# Antibody Fv mutations against bacterial 50S ribosomal protein L29

Target, 50S ribosomal protein L29: MTMKLRKNDLLEIKKGGLTAIVAKLTQLQVERAKLAGLKMKNELKNLREPKVIRRAIAQLQTLISQVKEIK

Starting Fv, with heavy chain (HC) and light chain (LC) each numbered sequentially: VH: QVQLQQPGAELVKPGASVKVSCKASGYDFTDDYMYWVKQRPGQGLEWIGRIFPGDGEVNYNQKFKGKATLTVDKSSSTAYMQLSSLTSEDSAVYYCAIDGGGLFRYMKYWGQGTSVTVSS VL: DIVMTQSQKFMSTSVGDRVSVTCKASQNINSNLAWYQQKPGQSPKALIYSALIRPSGVPDRFTGSGSGTDFTLTISNVQSEDLAEYFCQQSSNLPLTFGAGTKLELK

Predicted starting complex, target first:
């Protein structure tokens, strides 16, 4: 079970630059909101997805901070 | 190394069923969705559905509900797609593929494809 | 279902050229787009995901761009091995849907 973005995934995303990192973060934030809505309605089928998405969002937020500090 | 092993061909009669296997190796089989895709000769790609081997969750393209059934056998790291009530429209190459990490919804690793031919 | 449109079925090019393959979504999909390459008799191969990101092992002459509804795969310095069919795929909503493909041919 993948509990976070793998190191190679993060390297691939980073090579796309800040634009790619923010786009992926936005995609995951939209998906997180969708899953929260399903959970509120007791319709969430995949209980692992909220935790995986939360972890990945945190990893991308850290990556954004790192990229911005290099300047 | 991630590998997805599919039989090369299946020859079947109209009205019968066929079960296409996809044996996975080189990663934790329970970690990512397994996707199934149809391609007819000279045609584009059609998404059939996906299954999460960890808990058996399945999502079908509505077009293939009743036609395709997705299952897994975790002990052998093998995914299966059964096609029922076969017609000539089911003759195609069928791929299994793995999601690029469960978060990306793109097919990172692909099997070689199974050519299903429906003929009398 | 989100319809993905690749308006060019065929494109002619020469080795060393720069070519762009386009793809349009019937609704906003943000950056939820992948590109695949398929050569005759082979499985598709992922070239780009999330509109912009290149998987490891894909040559950097392949670049993706766009967001929203309009997307482009650009191949700089085309090589003979790049002659293939190219498909886009949206990853925003299930069912996942593909463009009809664009075949890249030598002049």

All structures and binding effects described here were computed, and none was measured in an experiment.

## Trial 1: HC Asp31Leu

HC Asp31Leu, in CDR-H1, ranked worse than the starting design and was dropped. The aspartate had only grazed target Met1, Thr2 and Arg6. Leucine settled against Met1, but LC Tyr49 lost its packing with target Glu12. Removing a negative charge near Arg6 may also have contributed.

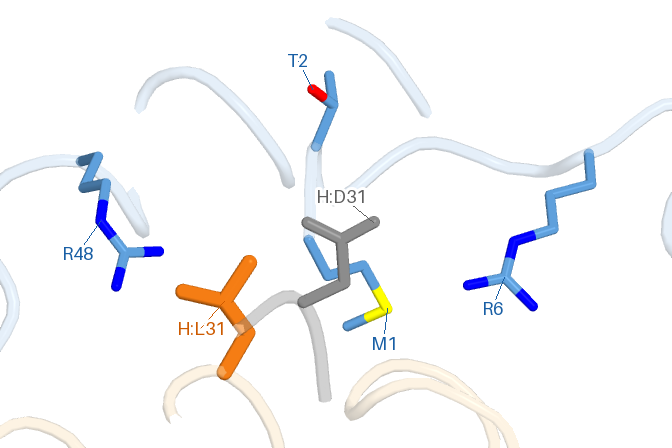
HC Asp31Leu near target Met1, Thr2, Arg6 and Arg48, with the old side chain gray, the new one orange and target residues blue. Throughout, dashed lines are the polar contacts of just the one model drawn; a bond that most other predictions lack is treated as absent in the text.

## Trial 2: LC Ser50Asp

LC Ser50Asp, in CDR-L2, was predicted to be neutral, so the starting design remained the running best. Serine had scarcely reached target Lys24 and Gln27, whereas aspartate lay against Lys24 and formed a salt bridge with it. LC Ile53 gained contact with target Ala20, but HC Leu103 lost target Leu28, which may have offset the charge pairing.

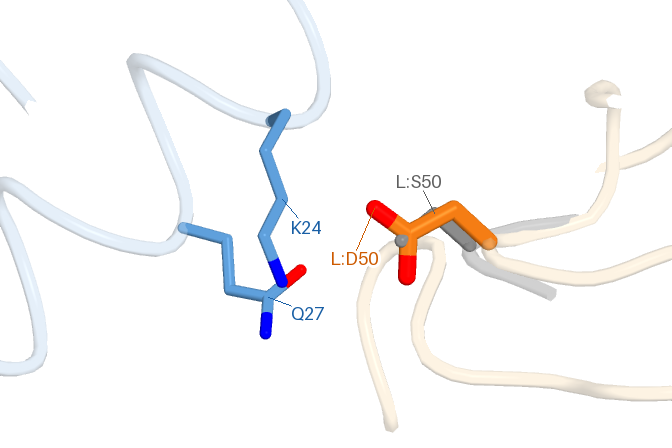
LC Ser50Asp with target Lys24 and Gln27.

## Trial 3: LC Asn32Lys

With LC Asn32Lys, in CDR-L1, predicted affinity decreased sharply, and the mutation was discarded. Asparagine had rested against target Gln27 and hydrogen-bonded to it. The lysine variant could not be placed reliably on the target, suggesting that a long, charged side chain was a poor substitute for the compact amide.

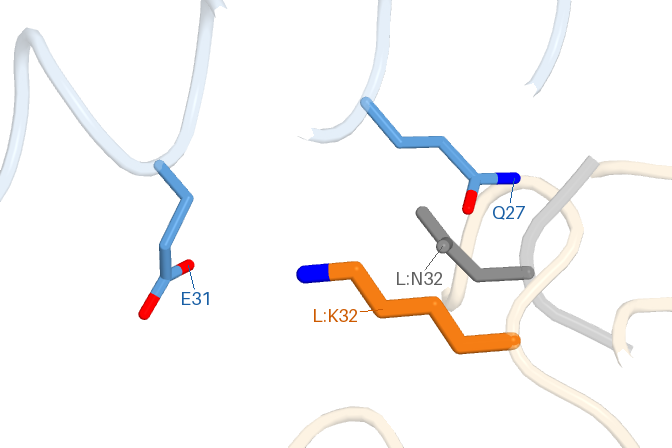
LC Asn32Lys with target Gln27 and Glu31.

## Trial 4: LC Ile53Arg

LC Ile53Arg, in CDR-L2, ranked far worse and was not kept. Isoleucine had nestled against target Glu12 and Ile13, and with arginine the binding geometry became uncertain. Although Glu12 offered an opposite charge, this site probably depended on nonpolar packing.

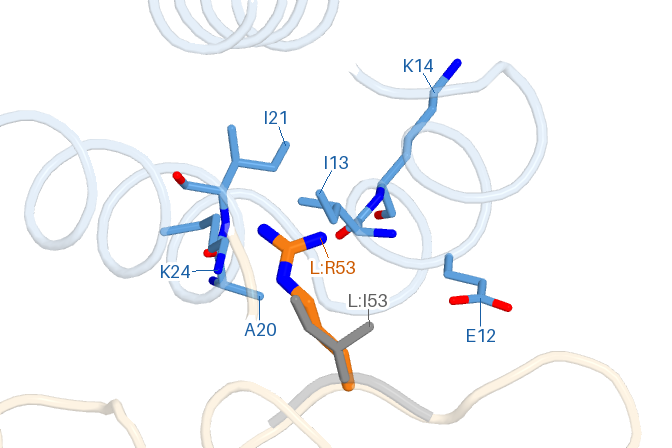
LC Ile53Arg laid onto the earlier design's pose, with target Glu12, Ile13, Lys14, Ala20, Ile21 and Lys24.

## Trial 5: LC Ser50Gln

LC Ser50Gln brought a predicted loss, leaving the starting design in place. Serine had made only marginal contact with target Lys24 and Gln27, yet glutamine left the model unsure of the complex. Longer than aspartate and uncharged, it may have crowded the site without offering Lys24 a salt bridge.

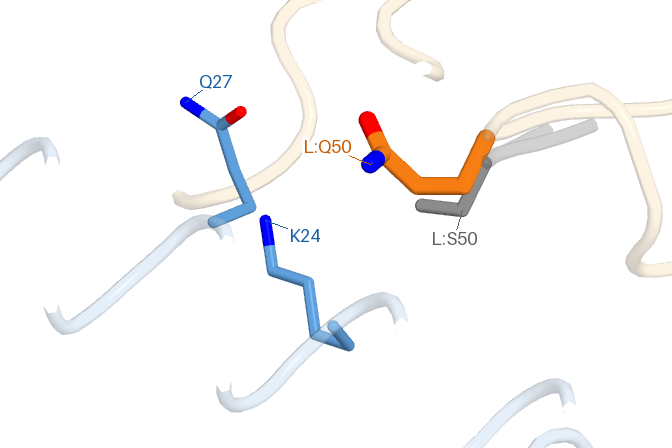
LC Ser50Gln with target Lys24 and Gln27.

## Trial 6: HC Phe104Ser

HC Phe104Ser, in CDR-H3, was predicted to be beneficial and became the running best. The ring had lain against target Leu5, Asp9, Ile13 and Lys24, while serine merely brushed Lys24. HC Leu103 also lost its contact with target Leu5 and its backbone hydrogen bond to Lys24, although HC Lys108 gained a salt bridge with Asp9.

So much lost contact made the gain hard to explain. One possibility was that the bulky ring had fitted awkwardly between charged target residues.

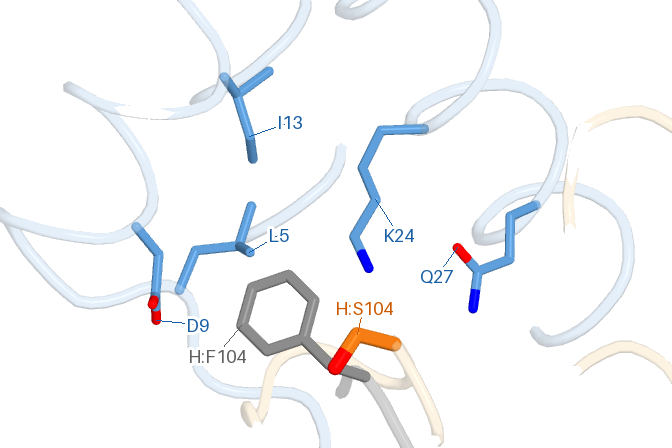
HC Phe104Ser with target Leu5, Asp9, Ile13, Lys24 and Gln27.

## Trial 7: LC Tyr49Ile

A large predicted loss followed the framework mutation LC Tyr49Ile, which was set aside. Tyrosine had hydrogen-bonded to target Glu12, a bond that an isoleucine side chain cannot make. The variant yielded no dependable model of the complex, suggesting that this framework residue helped position the Fv.

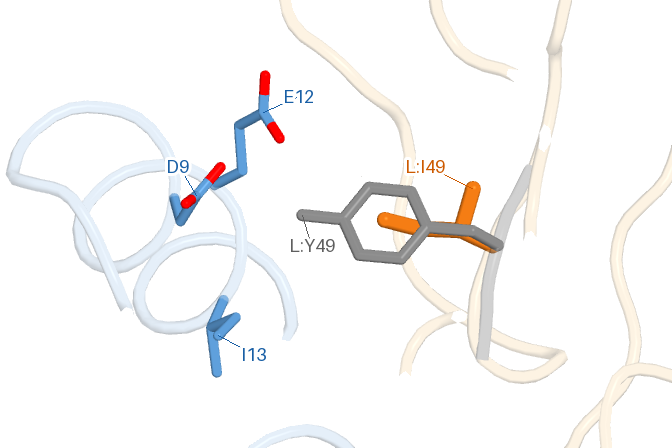
LC Tyr49Ile laid onto the earlier design's pose, with target Asp9, Glu12 and Ile13.

## Trial 8: LC Ser50Asp

LC Ser50Asp, now made alongside HC Ser104, ranked better and was carried forward. Aspartate again replaced serine's faint contacts with packing and a salt bridge to target Lys24, and this time it also hydrogen-bonded to target Gln27. In CDR-H3, HC Gly102 gained a backbone hydrogen bond to target Asp9, and HC Leu103 recovered both target Leu5 and its backbone bond to Lys24. HC Lys108 gave up its salt bridge with Asp9.

The same mutation had been neutral with HC Phe104 present. Removing that ring may have let CDR-L2 and CDR-H3 settle around Lys24 together.

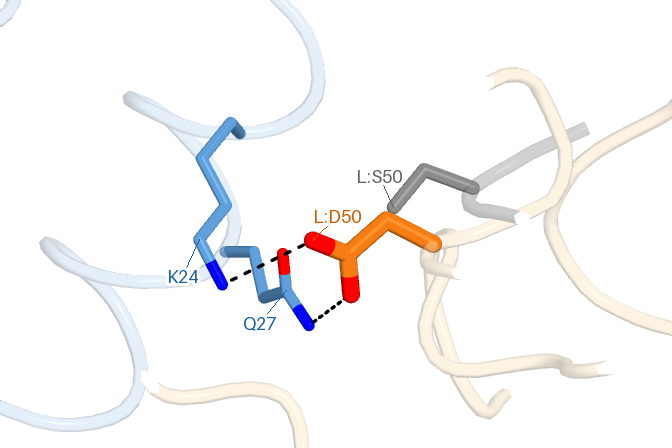
LC Ser50Asp with target Lys24 and Gln27.

## Trial 9: LC Arg54Asn

Predicted affinity was essentially unchanged by LC Arg54Asn, in CDR-L2, so arginine stayed. Both residues only skimmed target Glu12, consistent with a peripheral position. A new salt bridge between LC Asp60 and target Lys15 brought no evident advantage.

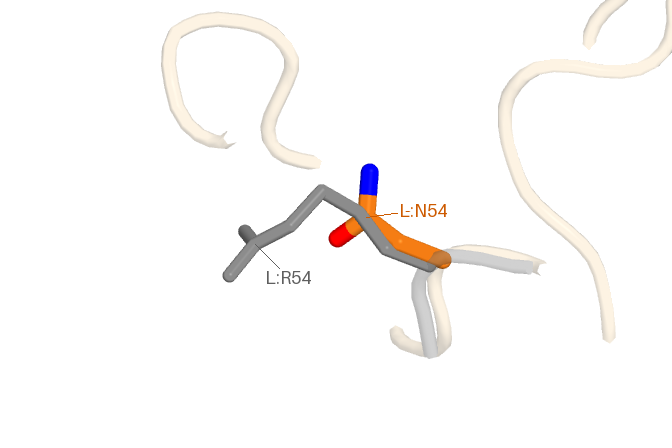
LC Arg54Asn, with no target residue close enough to be drawn.

## Trial 10: LC Leu52Ile

LC Leu52Ile, in CDR-L2, was predicted to be deleterious and was dropped. Leucine had sat against target Ala20, but isoleucine held no consistent contact with the target. The two are similarly hydrophobic, so shape was the likely cause: isoleucine branches closer to the backbone and may have fitted this helix surface less well.

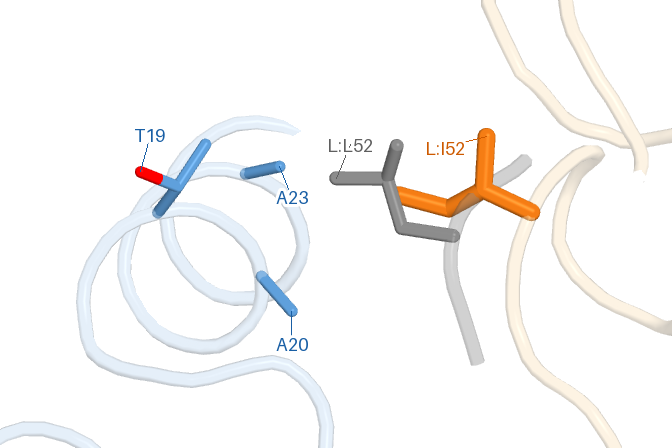
LC Leu52Ile with target Thr19, Ala20 and Ala23.

## Trial 11: HC Gly102Tyr

HC Gly102Tyr, in CDR-H3, ranked worse and was not adopted. Glycine's backbone had hydrogen-bonded to target Asp9 and Lys24. Tyrosine instead leaned on target Met3 and Ile53, and the Fv shifted on the target. HC Leu103 lost target Leu5, Val52 and its backbone bond to Lys24. New contacts, from HC Leu103 to target Glu31 and a salt bridge from HC Lys108 to Asp9, did not compensate. Glycine's small size probably allowed the loop's close approach.

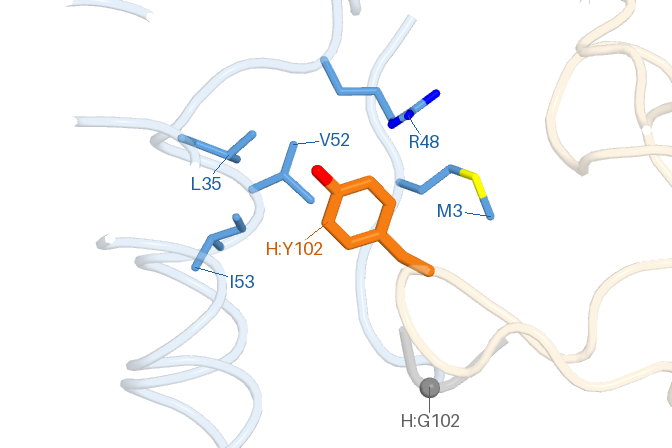
HC Gly102Tyr, with the old binder laid onto the new pose, near target Met3, Leu35, Arg48, Val52 and Ile53.

## Trial 12: HC Tyr106Phe

HC Tyr106Phe, in CDR-H3, made no appreciable difference to predicted affinity, and the running best stood. Tyrosine had only just reached target Glu12, and phenylalanine made no lasting contact. This hydroxyl appeared to contribute little.

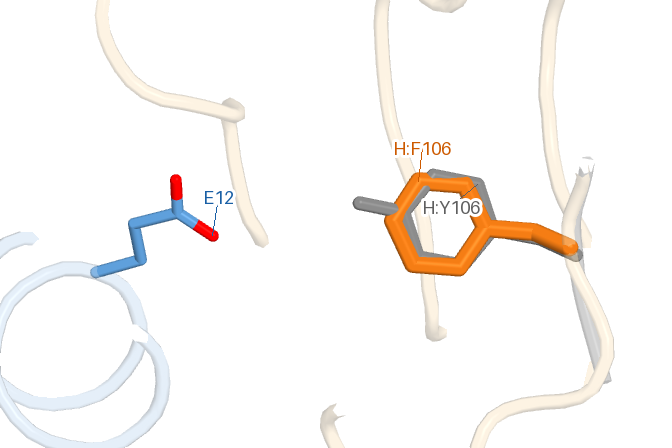
HC Tyr106Phe with target Glu12.

## Trial 13: HC Asp32Glu

HC Asp32Glu, in CDR-H1, ranked level with the running best and was not retained. Both acids formed a salt bridge with target Arg6. That residue lies in a loop and has a flexible side chain, which may explain why either length was tolerated.

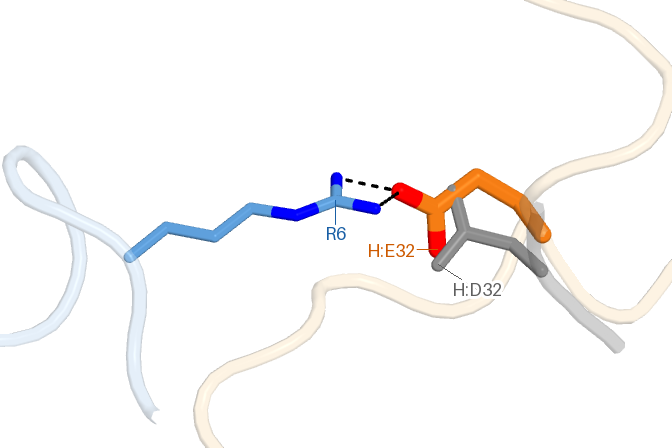
HC Asp32Glu with target Arg6.

## Trial 14: LC Asp50Tyr

Predicted affinity fell steeply with LC Asp50Tyr, so aspartate was kept. It had supplied packing and a salt bridge to target Lys24, plus a hydrogen bond to target Gln27. Tyrosine removed the charge and added bulk, and no trustworthy binding mode emerged. Together with the glutamine result, this suggested a site with room only for a short side chain.

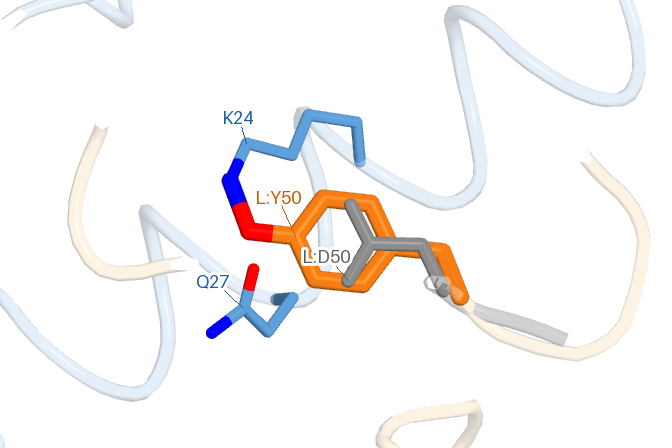
LC Asp50Tyr with target Lys24 and Gln27.

## Trial 15: LC Tyr49Asp

LC Tyr49Asp was predicted to be strongly deleterious and was discarded. The framework tyrosine had both lain against target Glu12 and hydrogen-bonded to it, and with aspartate the Fv's placement was unresolved. Repulsion from target Asp9 and Glu12 was plausible, but uncharged isoleucine had also fared badly, so the shared cause was probably the loss of tyrosine's ring and hydroxyl.

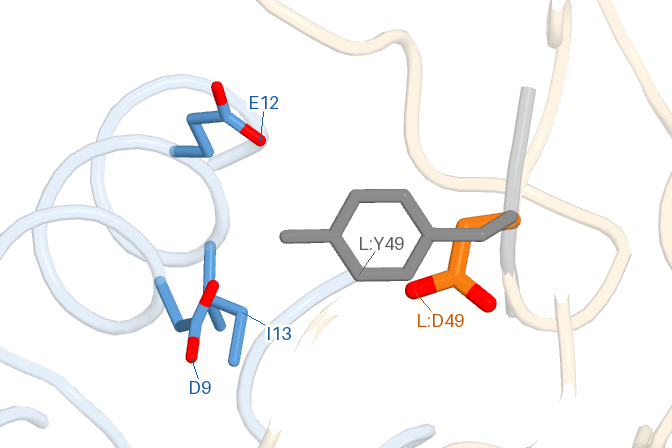
LC Tyr49Asp with target Asp9, Glu12 and Ile13.

## Trial 16: HC Tyr33Leu

HC Tyr33Leu, in CDR-H1, gave a predicted loss and went no further. Leucine made fuller contact with target Met1 than tyrosine had, but HC Leu103 lost target Val52. As in trial 1, added packing at the target's possibly mobile N-terminus came with a lost contact elsewhere.

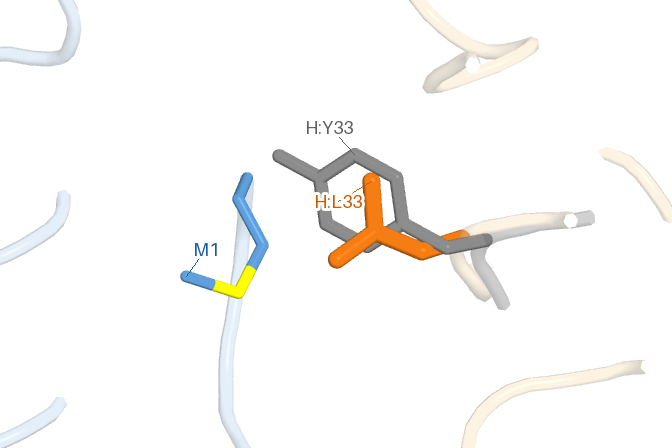
HC Tyr33Leu with target Met1.

## Trial 17: LC Ser31Ile

Predicted affinity increased with LC Ser31Ile, in CDR-L1, and this variant became the running best. Serine had hardly met target Ala23 and Gln27, whereas isoleucine fitted against both. Covering the alanine methyl and the nonpolar stem of the glutamine probably outweighed the packing lost between LC Tyr49 and target Glu12 and between LC Asp50 and target Lys24.

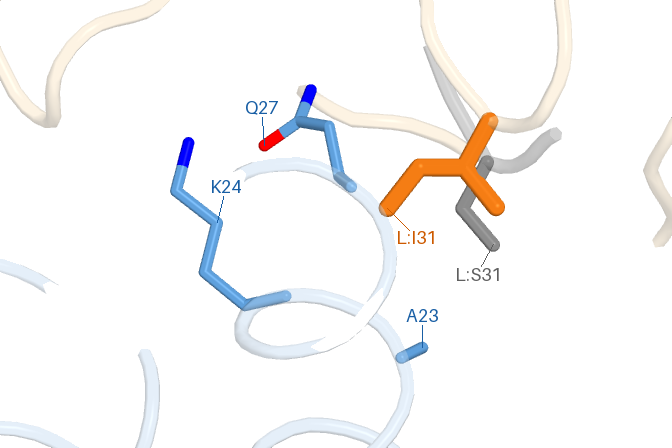
LC Ser31Ile with target Ala23, Lys24 and Gln27.

## Trial 18: LC Ile31Asn

LC Ile31Asn ranked far worse, and isoleucine was retained. Asparagine stayed against target Gln27 and added a hydrogen bond to it, but gave up target Ala23, while LC Leu52 lost target Thr19. Polar contacts appeared elsewhere: a hydrogen bond from HC Ser104 to target Lys24, a salt bridge from HC Arg105 to target Glu31, and a backbone hydrogen bond from LC Ser92 to target Lys34. These apparently could not replace nonpolar coverage of the helix, although the contacts did not fully explain the size of the loss.

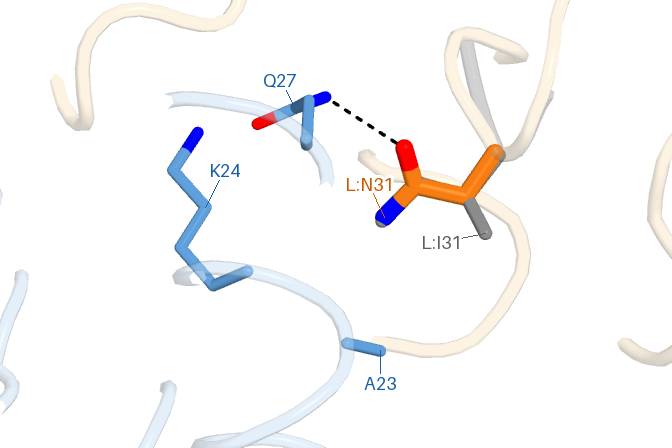
LC Ile31Asn with target Ala23, Lys24 and Gln27.

## The final design

The best design overall came from trial 17 and combined HC Phe104Ser, LC Ser50Asp and LC Ser31Ile. It ranked far better than the starting design, and its interface was modelled with confidence.

Final sequences: VH: QVQLQQPGAELVKPGASVKVSCKASGYDFTDDYMYWVKQRPGQGLEWIGRIFPGDGEVNYNQKFKGKATLTVDKSSSTAYMQLSSLTSEDSAVYYCAIDGGGLSRYMKYWGQGTSVTVSS VL: DIVMTQSQKFMSTSVGDRVSVTCKASQNININLAWYQQKPGQSPKALIYDALIRPSGVPDRFTGSGSGTDFTLTISNVQSEDLAEYFCQQSSNLPLTFGAGTKLELK

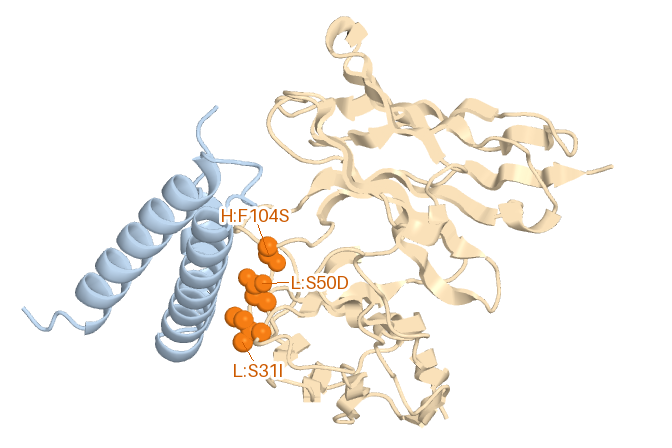
The whole final complex, with the target pale blue, the binder pale orange and the side chains that differ from the start as orange spheres.

## What the predictions favored against L29

The predictions favored short polar side chains facing target Lys24 and Gln27, with nonpolar ones beside them. LC Asp50 engaged both residues and was beneficial once HC 104 was serine, while LC Asn32 hydrogen-bonded to Gln27. LC Ile31 and LC Leu52 together covered target Thr19, Ala20 and Ala23, and LC Ile53 covered target Glu12 and Ile13.

Target Glu12 was a second polar anchor, with hydrogen bonds from LC Tyr49 and LC Ser56 and a salt bridge from HC Lys108. In CDR-H3, small residues were preferred on either side of HC Leu103, which lay against target Leu5, Leu28 and Val52: glycine at HC 102, and serine over phenylalanine at HC 104. Either acid at HC 32 suited target Arg6.

The predictions disfavored replacing LC Tyr49, enlarging LC 50 or HC 102, placing long basic side chains at LC 32 or LC 53, and using asparagine at LC 31 or isoleucine at LC 52. Leucines at HC 31 or HC 33 reached target Met1 but lowered predicted affinity. Added contacts alone were a poor guide, and the predictions favored mutations that fitted the patch around target Ala23, Lys24 and Gln27.